Client: I want to understand what makes a nanobody suit the stress-response A/B barrel domain-containing protein from Micrococcaceae. The sequence I have may be only one domain of it.
Target sequence: MFYQLVSFTFPEDITSEARTSFEDALRSLPGKIPELEDVRVIRAFDDVNVTGYVSVFASEEDYQRYLEHPDHAPIGVLAESVCSRIRRLLLDDDRPSILASGQQDEQLSQLA
The binder is a 112-residue nanobody, and I number both chains sequentially from their first residue.
Starting nanobody: EVQLVESGGGLVQAGGSLRLSCVASGIISPNNVMAWYRQPPGNERDWVATILVDNTSYADSVKGRFTVSRDNAKNTLYLQMNSLEPEDTATYYCWDFYKSIWGQGTLVTVSS

Structure prediction before any mutation:
């Protein structure tokens, strides 16, 4: 599986309304973009202004198609306007998805 | 049941201005991600602008000329288009991110 791990840092003066709405938009992306197989959007345990984003793709090619998808562009650009900092890490792993219903969410929490 | 209706398109000379409106027929959350797209004749639909609460983002080709705004009391999204160029000729679409719905579009023709 191919993974994009992102940390979104928000300014301290962001409204809860704007932050939650952005996080919910990220959670809805798998239903809109077929190349995006799954996501997790989890607020950081040790930094109240940081949200972790984990996205899963079958391949790097699917990740590139996701970047070009019409529904991605407005969300990607919105991230740059609502966040004060964005850090990204791309991972390629031959193993099955670390995201599944239940147990694999716990593994992602340990990686953050 | 929810519909988006764009209006305000028409024929305008280069350098002119238009204001597009997008009225939603049902209740849309004020924290919804809303956007404007455009489809030039014979081309793909391109992202133009996004709004979430008070955060706005624009395509480079329209920055400084176009302004997106929202009136939550009227369930209406606006696109103020200034300094119009022939390259801005397109059908303009309102887009609701959460409902994954488009309006019917409003045609803007910019003559030289």
């Amino acid at each position: 599986m191919f993974y994009q791990l992102v940390s979104f840092t928000f300014p301290e003066d962001i409204t809860s309304e704007a932050r939650t709405s952005f996080e919910d938009a990220l959670r809805s992306l798998p239903g809109k973009i077929p190349e995006l197989e799954d996501v997790r959007v989890i607020r950081a345990f040790d930094d109240v202004n940081v949200t972790g984003y984990v996205s899963v793709f079958a391949s790097e090619e699917d990740y590139q198609r996701y970047l070009e998808h019409p529904d991605h562009a407005p969300i990607g650009v919105l991230a740059e306007s609502v966040c004060s900092r964005i850090r990204r890490l791309l991972l390629d792993d031959d193993r099955p998805s670390i995201l599944a219903s239940g147990q694999q969410d716990e593994q992602l929490s340990q990686l953050a | 049941e929810v519909q988006l209706v764009e209006s305000g398109g028409g024929l305008v000379q280069a350098g002119g201005s238009l204001r597009l409106s997008c009225v939603a027929s049902g209740i849309i959350s004020p924290n919804n991600v809303m956007a404007w797209y455009r489809q030039p004749p014979g081309n793909e639909r391109d992202w133009v602008a996004t709004i979430l609460v008070d955060n706005t983002s624009y395509a480079d080709s329209v920055k400084g000329r176009f302004t997106v705004s929202r009136d939550n009391a009227k369930n209406t999204l606006y696109l103020q288009m200034n300094s119009l160029e022939p390259e801005d000729t397109a059908t303009y679409y309102c887009w609701d991110f959460y409902k994954s719905i488009w309006g019917q579009g409003t045609l803007v023709t910019v003559s030289s």
How does this starting design sit on the target?

Consultant: Its placement is not predicted with confidence, so no contact can be trusted yet. Structures and shifts in binding alike are computed here, not measured, and whether any of these designs really binds is unknown. The starting design is the first parent sequence, and a variant replaces it only if it is predicted to bind better.

Client: Take leucine 52 to alanine in CDR2 together with tyrosine 98 to leucine in CDR3. What happens?

Consultant: Predicted affinity decreases, so the parent sequence stays. The variant trims an aliphatic side chain and removes an aromatic ring with its hydroxyl. Neither Leu52 nor Tyr98 has a reliable position before or after, so the contacts cannot explain the drop or divide it between the changes.

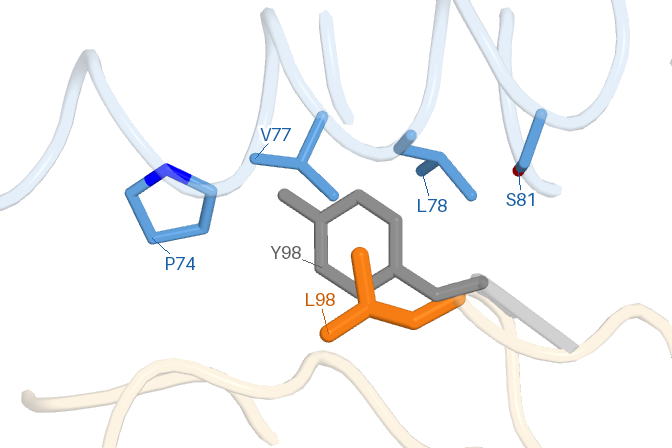
Tyrosine 98 to leucine, with the old side chain in gray, the new one in orange and target residues Pro74, Val77, Leu78 and Ser81 in blue; the old binder is laid onto the new pose. Here and below, any dashes link polar atoms that lie close in one sampled model; the text counts only contacts that most of the models share.

Client: What about isoleucine 28 to glycine in CDR1, with leucine 52 to alanine again?

Consultant: This pair is computed to be unfavorable, and neither change is kept. Glycine removes the whole side chain at 28, while alanine shortens the one at 52. Both remove greasy surface, which may cost binding, but without a dependable pose that is only a guess.

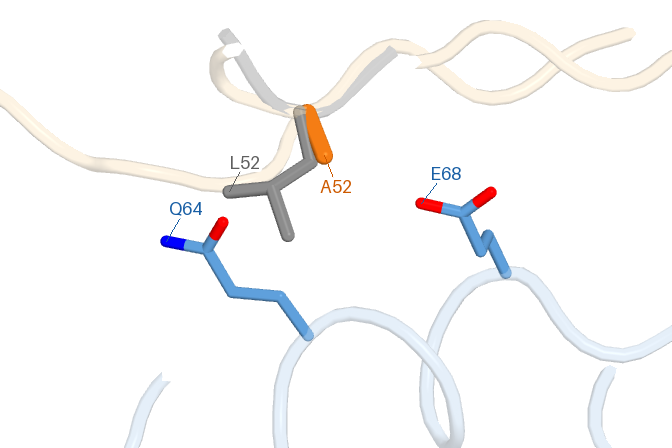
Leucine 52 to alanine near target residues Gln64 and Glu68, with the old binder laid onto the new pose.

Client: Next, asparagine 31 to alanine in CDR1 and valine 53 to asparagine in CDR2.

Consultant: The prediction is again a decrease in affinity, and the parent sequence is unchanged. One change swaps a polar side chain for a small nonpolar one, and the other does roughly the reverse. Neither residue can be placed reliably on the target, so the cause stays open.

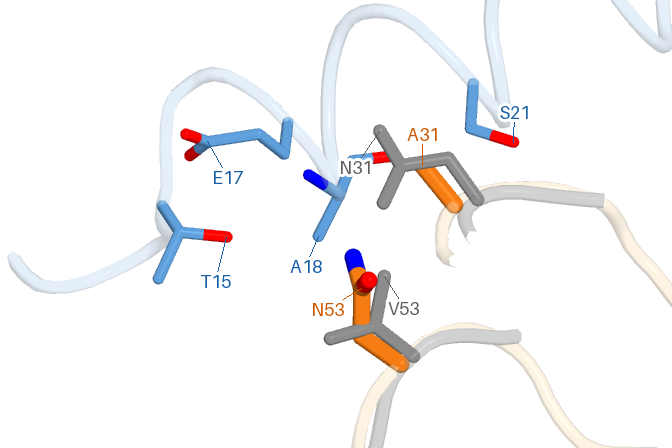
Asparagine 31 to alanine and valine 53 to asparagine, with target residues Thr15, Glu17, Ala18 and Ser21.

Client: And leucine 52 to valine with phenylalanine 97 to glutamine, the latter in CDR3?

Consultant: Computed binding is weaker, so both changes are dropped. Valine is slightly smaller than leucine; glutamine replaces an aromatic ring with a flexible polar chain. The second is the more drastic swap, but the variant does not separate them, and there is still no trustworthy pose to consult.

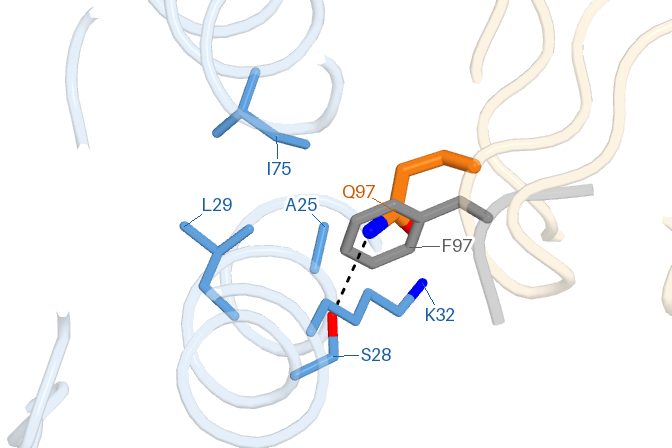
Phenylalanine 97 to glutamine, with target residues Ala25, Ser28, Leu29, Lys32 and Ile75.

Client: Now asparagine 55 to lysine and serine 57 to glycine, both in CDR2.

Consultant: Predicted affinity increases, and both changes are carried forward into a new parent sequence. Contacts can now be assigned: Lys55 lies against the target's Val82, and Gly57 makes slight contact with Val77. Lysine's long chain may help it reach Val82, though the gain belongs to the pair.

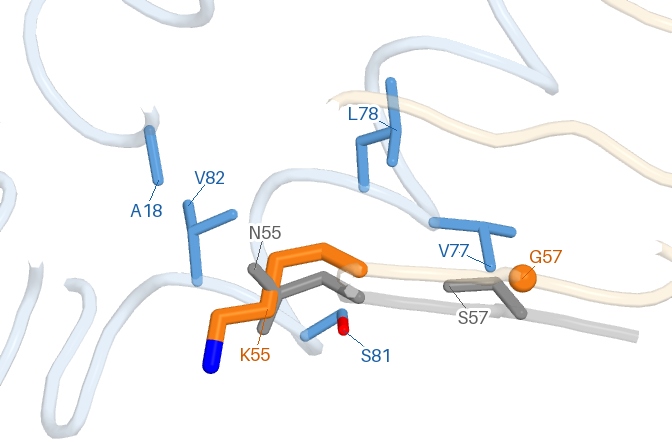
Asparagine 55 to lysine and serine 57 to glycine, with target residues Ala18, Val77, Leu78, Ser81 and Val82.

Client: In that parent, what do phenylalanine 97 to histidine and tyrosine 98 to phenylalanine do?

Consultant: Together they are computed to be favorable, and both are kept. Phe97 sits against the target's Ala25, Leu29, Lys32 and Ile75. His97 gives up Leu29 but gains a hydrogen bond to Ser28, and the backbone at 97 keeps its hydrogen bond to Lys32. At 98, the tyrosine's hydrogen bond to the backbone of Ala25 disappears, as does its contact with Ser28; Phe98 rests on Asp24 and Ala25. Elsewhere, Leu52 gains Ala18 and Val33 loses Leu78. The polar contact made by histidine may help, but the changes are not separated.

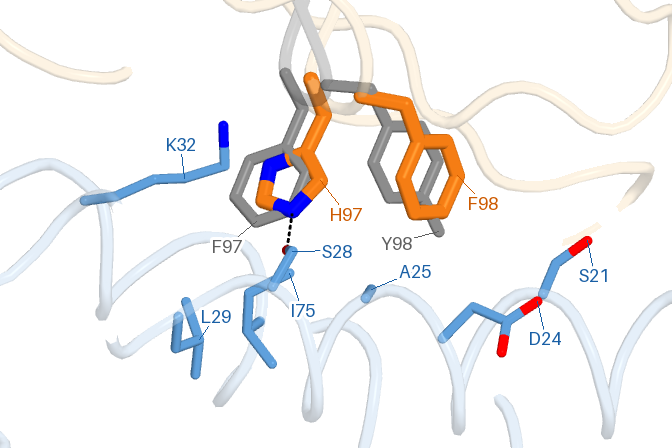
Phenylalanine 97 to histidine and tyrosine 98 to phenylalanine, with target residues Ser21, Asp24, Ala25, Ser28, Leu29, Lys32 and Ile75.

Client: Try tyrosine 58 to phenylalanine in CDR2 with tryptophan 95 to tyrosine in CDR3.

Consultant: Predicted affinity is essentially unchanged, so the parent sequence stays. Residue 58 touches the target's Val77 only lightly, with or without its hydroxyl. Trp95 grazes Lys32, whereas Tyr95 forms a hydrogen bond to it. The contacts do not show why that extra bond brings no net benefit.

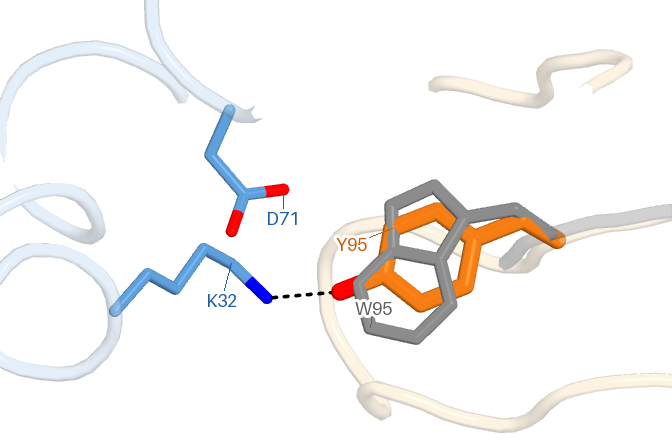
Tryptophan 95 to tyrosine, with target residues Lys32 and Asp71.

Client: How about leucine 52 to phenylalanine and glycine 57 to valine?

Consultant: Predicted affinity decreases sharply, and neither change is kept. In the parent, Leu52 nestles among the target's Ala18, Ser21, Phe22 and Leu78, while Gly57 lightly meets Val77 and Leu78. With the variant, the confident placement is lost. Both new side chains are bulkier, so crowding is a plausible reason, but the blame cannot be assigned to either.

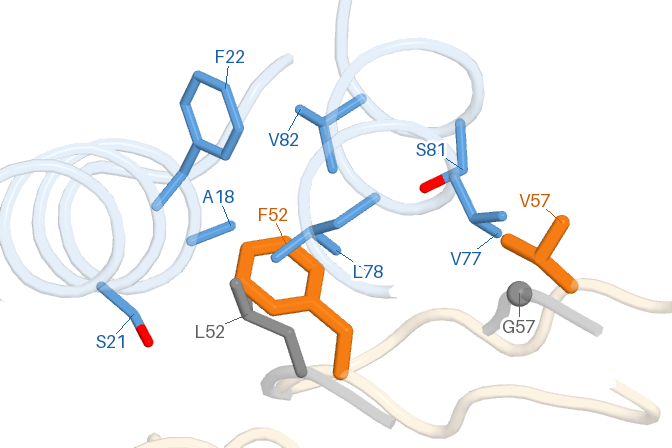
Leucine 52 to phenylalanine and glycine 57 to valine, with target residues Ala18, Ser21, Phe22, Val77, Leu78, Ser81 and Val82.

Client: Now a single change, histidine 97 to tryptophan.

Consultant: It is computed to be favorable, and Trp97 enters the parent sequence. The hydrogen bond to the target's Ser28 survives, as does the backbone's bond to Lys32. Trp97 still covers Lys32 and Ile75, loses Ala25, and adds Leu29, Asp71 and Pro74. Thr50 loses its firmer contacts with Pro74 and Leu78. The likely benefit is tryptophan's larger aromatic surface, and here the gain does belong to one change.

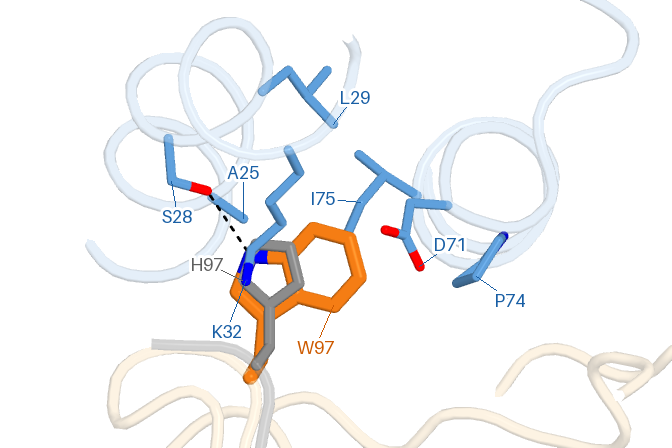
Histidine 97 to tryptophan, with target residues Ala25, Ser28, Leu29, Lys32, Asp71, Pro74 and Ile75.

Client: What if asparagine 32 in CDR1 goes to aspartate and tryptophan 97 to phenylalanine?

Consultant: The pair is strongly unfavorable by computation, so the parent sequence keeps Asn32 and Trp97. Phe97 regains Ala25 and retains Leu29, Lys32, Ile75 and the backbone bond, but loses Asp71, Pro74 and the hydrogen bond to Ser28. Asn32 only brushes Ser21, and Asp32 has no lasting contact. Tyr37, in the framework, also loses its hydrogen bond to Asp71, while Thr50 regains Leu78. Phenylalanine's side chain cannot hydrogen-bond as tryptophan's can, which may contribute, but the added charge at 32 is not ruled out.

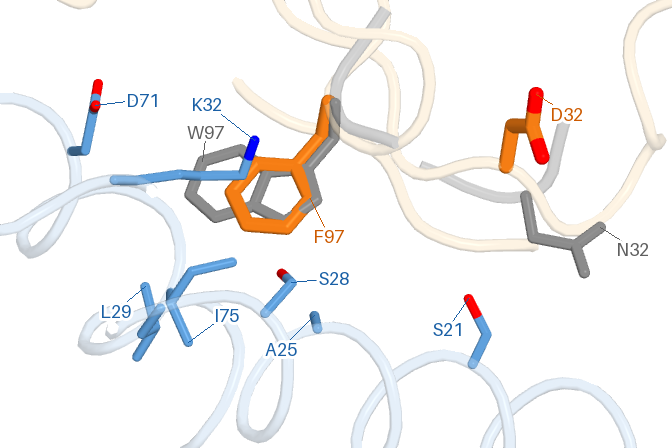
Tryptophan 97 to phenylalanine and asparagine 32 to aspartate, with target residues Ser21, Ala25, Ser28, Leu29, Lys32, Asp71 and Ile75.

Client: And valine 53 to isoleucine alone?

Consultant: No real difference is predicted, and the parent sequence stays as it is. Either side chain lies against the target's Glu17 and Ala18. The two are both branched and aliphatic, so the extra carbon seems to add little.

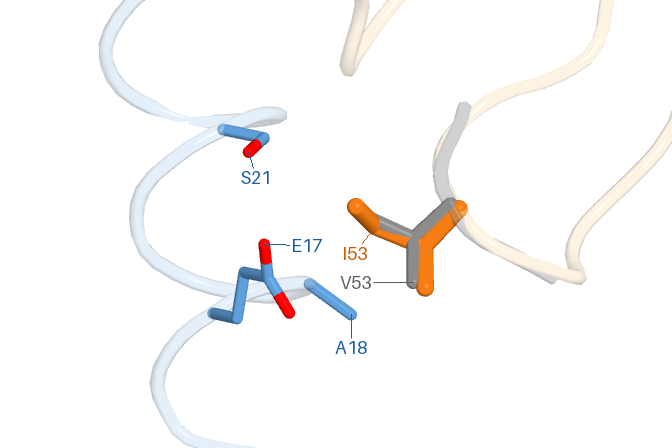
Valine 53 to isoleucine, with target residues Glu17, Ala18 and Ser21.

Client: Consider threonine 50 to leucine and leucine 52 to tyrosine, both in CDR2.

Consultant: Predicted affinity falls by a large margin, and both changes are discarded. Thr50 has light contact with the target's Pro74 and Leu78, while Leu52 is buried against Ala18, Ser21, Phe22 and Leu78. The variant has no reliable placement. Tyrosine is larger and more polar than leucine, which may not suit that greasy spot, yet Leu50 could equally be at fault.

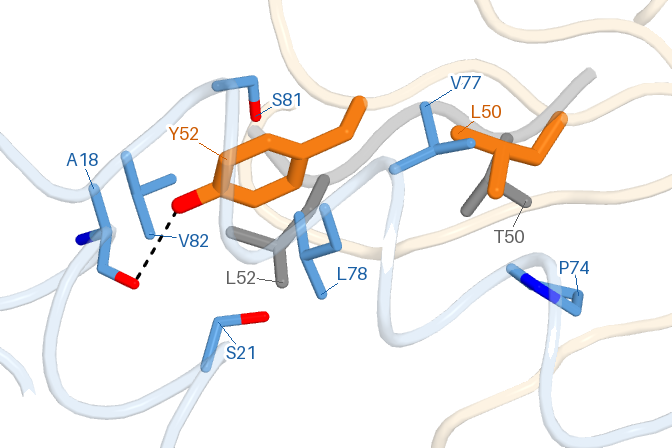
Leucine 52 to tyrosine and threonine 50 to leucine, with target residues Ala18, Ser21, Pro74, Val77, Leu78, Ser81 and Val82.

Client: Leucine 52 to glutamate, by itself?

Consultant: This is computed to be highly unfavorable, and Leu52 remains. Its contacts with the target's Ala18, Ser21, Phe22 and Leu78 give way to an unresolved pose. A negative charge is probably costly among mostly nonpolar neighbors. Because nothing else changes, the loss can be laid on position 52.

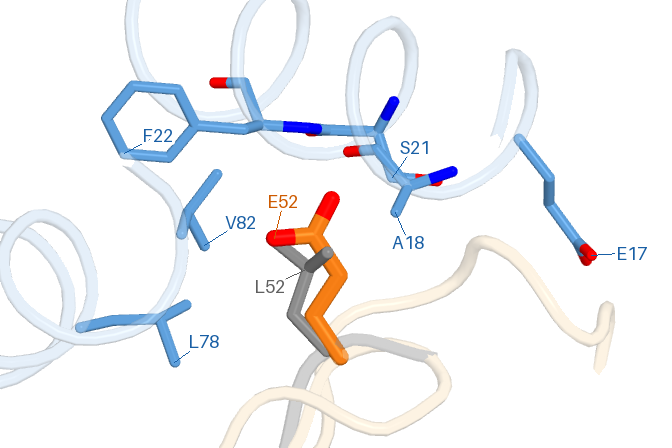
Leucine 52 to glutamate, with target residues Glu17, Ala18, Ser21, Phe22, Leu78 and Val82; the variant is laid onto the earlier design's pose.

Client: Then leucine 52 to isoleucine with valine 53 to methionine. All four are nonpolar.

Consultant: Predicted affinity still drops heavily, and the parent sequence holds. Leu52 and Val53, which touches the target's Glu17 and Ala18, both lose their dependable positions. Since nonpolar character is preserved, side-chain shape may matter here, but the pair does not show at which position.

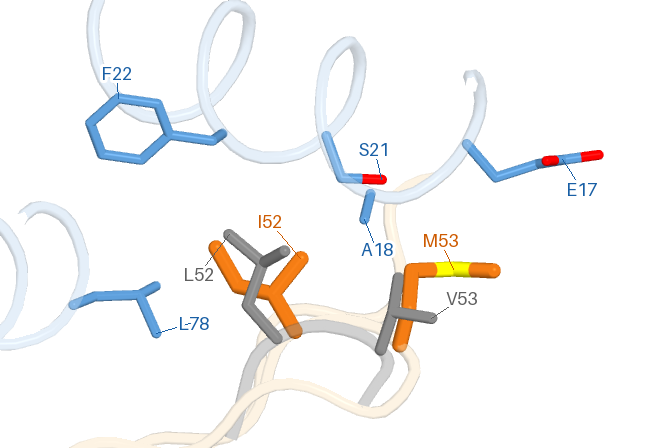
Leucine 52 to isoleucine and valine 53 to methionine, with target residues Glu17, Ala18, Ser21, Phe22 and Leu78.

Client: What about threonine 56 to aspartate in CDR2 and phenylalanine 98 to leucine in CDR3?

Consultant: A large loss of affinity is predicted, so neither is adopted. The backbone at 56 keeps its hydrogen bond to the target's Ser81. Leu98 still meets Asp24 but no longer Ala25. Around them, Val33 gains Leu78 and Trp97 exchanges Leu29 for Ala25, while Val53 loses Glu17. These modest shifts do not account for so large a drop.

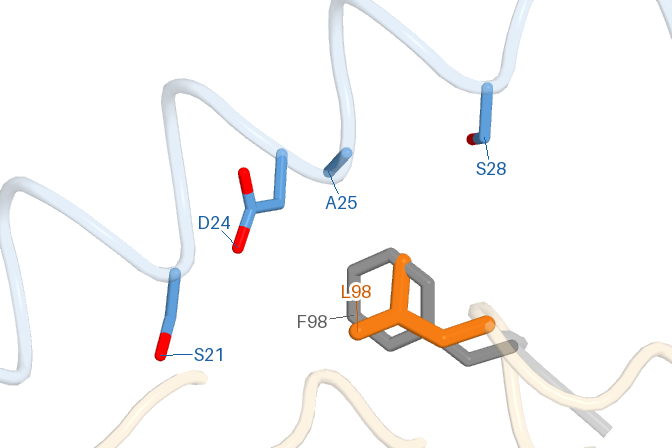
Phenylalanine 98 to leucine, with target residues Ser21, Asp24, Ala25 and Ser28.

Client: Threonine 50 to serine and lysine 55 to isoleucine?

Consultant: The computed effect is strongly unfavorable, and the parent sequence retains Thr50 and Lys55. Ser50 actually sits more firmly on the target's Pro74 and Leu78. Ile55 keeps Val82 and adds Ala18 and Leu78, but loses Ser81. Asn31 gains contact and a hydrogen bond with Ser21, and Val33 gains Ile75. Against that, Tyr37 loses its hydrogen bond to Asp71, Trp47 loses Ala73 and Leu52 loses Ala18. Losing lysine's charge may matter, but the variant cannot isolate it.

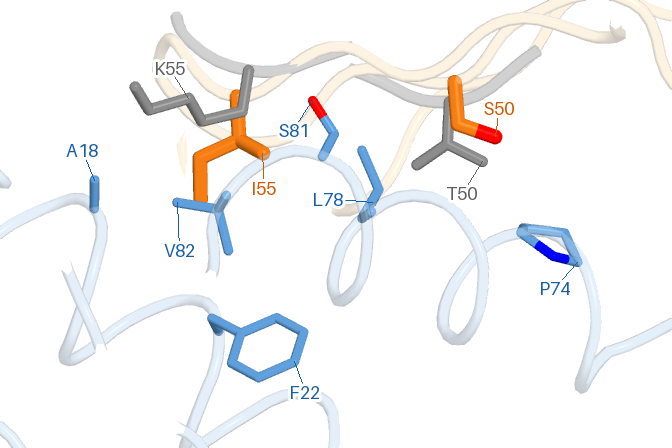
Lysine 55 to isoleucine and threonine 50 to serine, with target residues Ala18, Phe22, Pro74, Leu78, Ser81 and Val82.

Client: Leucine 52 to phenylalanine again, now with tryptophan 95 to phenylalanine?

Consultant: Predicted affinity decreases greatly, and both changes are set aside. Leu52 loses its settled place among the target's Ala18, Ser21, Phe22 and Leu78, and the light touch of Trp95 on Lys32 is no longer resolved. Phenylalanine's bulk at 52 is a reasonable suspect, though the change at 95 shares the variant.

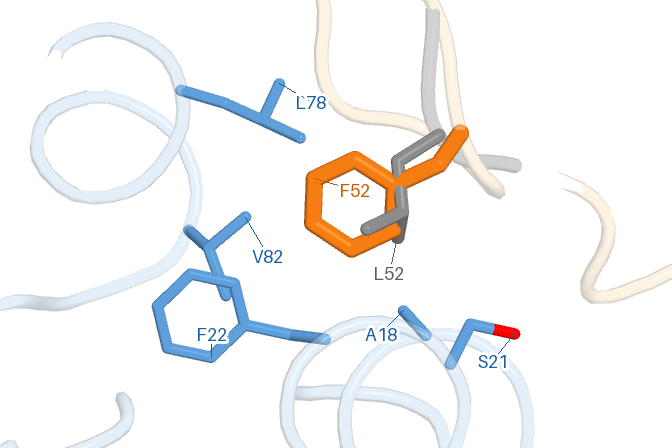
Leucine 52 to phenylalanine, with target residues Ala18, Ser21, Phe22, Leu78 and Val82; the variant is laid onto the earlier design's pose.

Client: Lysine 55 to asparagine, on its own?

Consultant: It is computed to be unfavorable, so Lys55 stays. Lysine lies along the target's Ser81 and Val82. Asparagine keeps Val82 and forms a hydrogen bond to Ser81, and Thr50 gains Leu78, yet the balance is still negative. Asparagine is shorter and uncharged, which may outweigh the new bond.

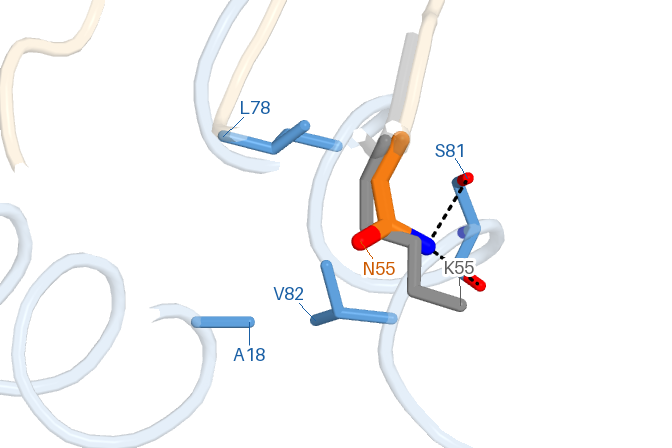
Lysine 55 to asparagine, with target residues Ala18, Leu78, Ser81 and Val82.

Client: Asparagine 32 to aspartate once more, this time with phenylalanine 98 to asparagine?

Consultant: Predicted affinity increases, and both changes join the parent sequence. Phe98 leaves the target's Asp24 and Ala25; Asn98 instead contacts Ser21, and its side chain hydrogen-bonds to that residue's backbone. Asp32 brushes Ser21 much as Asn32 does. Asn31 gains Ala18, Val33 gains Leu78, and Thr50's side chain now hydrogen-bonds to the backbone of Pro74. In exchange, Leu52 loses Ser21, and Val53 loses Glu17 and Ala18. The polar contact at 98 is a likely contributor, but the pair shares the credit.

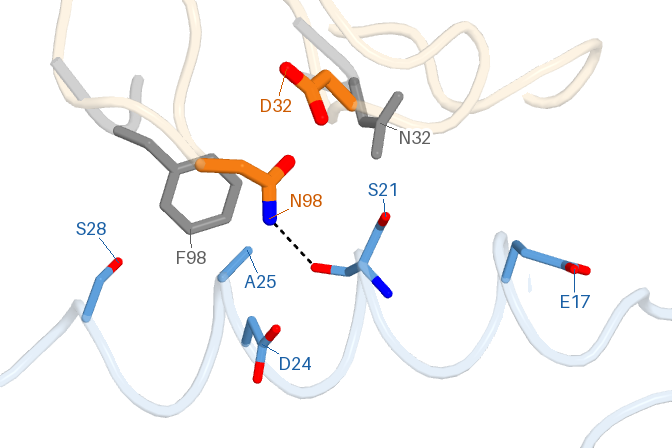
Phenylalanine 98 to asparagine and asparagine 32 to aspartate, with target residues Glu17, Ser21, Asp24, Ala25 and Ser28.

Client: Which sequence is best overall, and how does it sit?

Consultant: The last variant is the best, with predicted affinity far above the starting design's and a confident modelled pose. It carries lysine 55, glycine 57, tryptophan 97, asparagine 98 and aspartate 32.
Final nanobody: EVQLVESGGGLVQAGGSLRLSCVASGIISPNDVMAWYRQPPGNERDWVATILVDKTGYADSVKGRFTVSRDNAKNTLYLQMNSLEPEDTATYYCWDWNKSIWGQGTLVTVSS

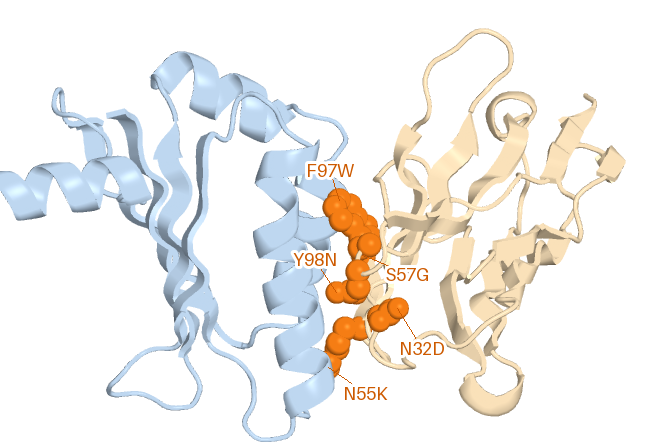
The whole final complex, with the target in pale blue, the binder in pale orange and the side chains that differ from the start as orange spheres.

Client: So what does this target want from a binder?

Consultant: The predictions favor a nonpolar core with polar contacts around it, set mainly on the target's helices. At the center, Leu52 meets Ala18, Phe22, Leu78 and Val82. No replacement tried there is favorable, and glutamate fails alone, so avoid charge; the doubts about other sizes and shapes come from paired changes. Val33 and Trp47 add nonpolar contacts but are never varied.

Position 97 favors a broad aromatic that can also hydrogen-bond. Tryptophan beats histidine in a direct comparison, and covers Leu29, Lys32, Asp71, Pro74 and Ile75. Position 98 appears to suit asparagine, which reaches the backbone of Ser21; leucine appears only in losing pairs.

At 55, keep lysine, which lies along Ser81 and Val82: asparagine is worse alone, and isoleucine is worse in a pair. Thr50 is best left in place, since leucine and serine both occur in losing pairs. Glycine at 57 arrives with lysine 55, and valine there falls in a losing pair, so bulk is a risk rather than a proven fault.

Val53 tolerates isoleucine. Trp95 packs on Lys32, and tyrosine there is neutral when paired with phenylalanine at 58. Tyr37's hydrogen bond to Asp71 is worth protecting, as both variants that lose it fare far worse, though other things change too. The backbones at 31 and 56 also hold Ser21 and Ser81. Aspartate 32 appears in one losing pair and one winning pair, so its own value remains unsettled.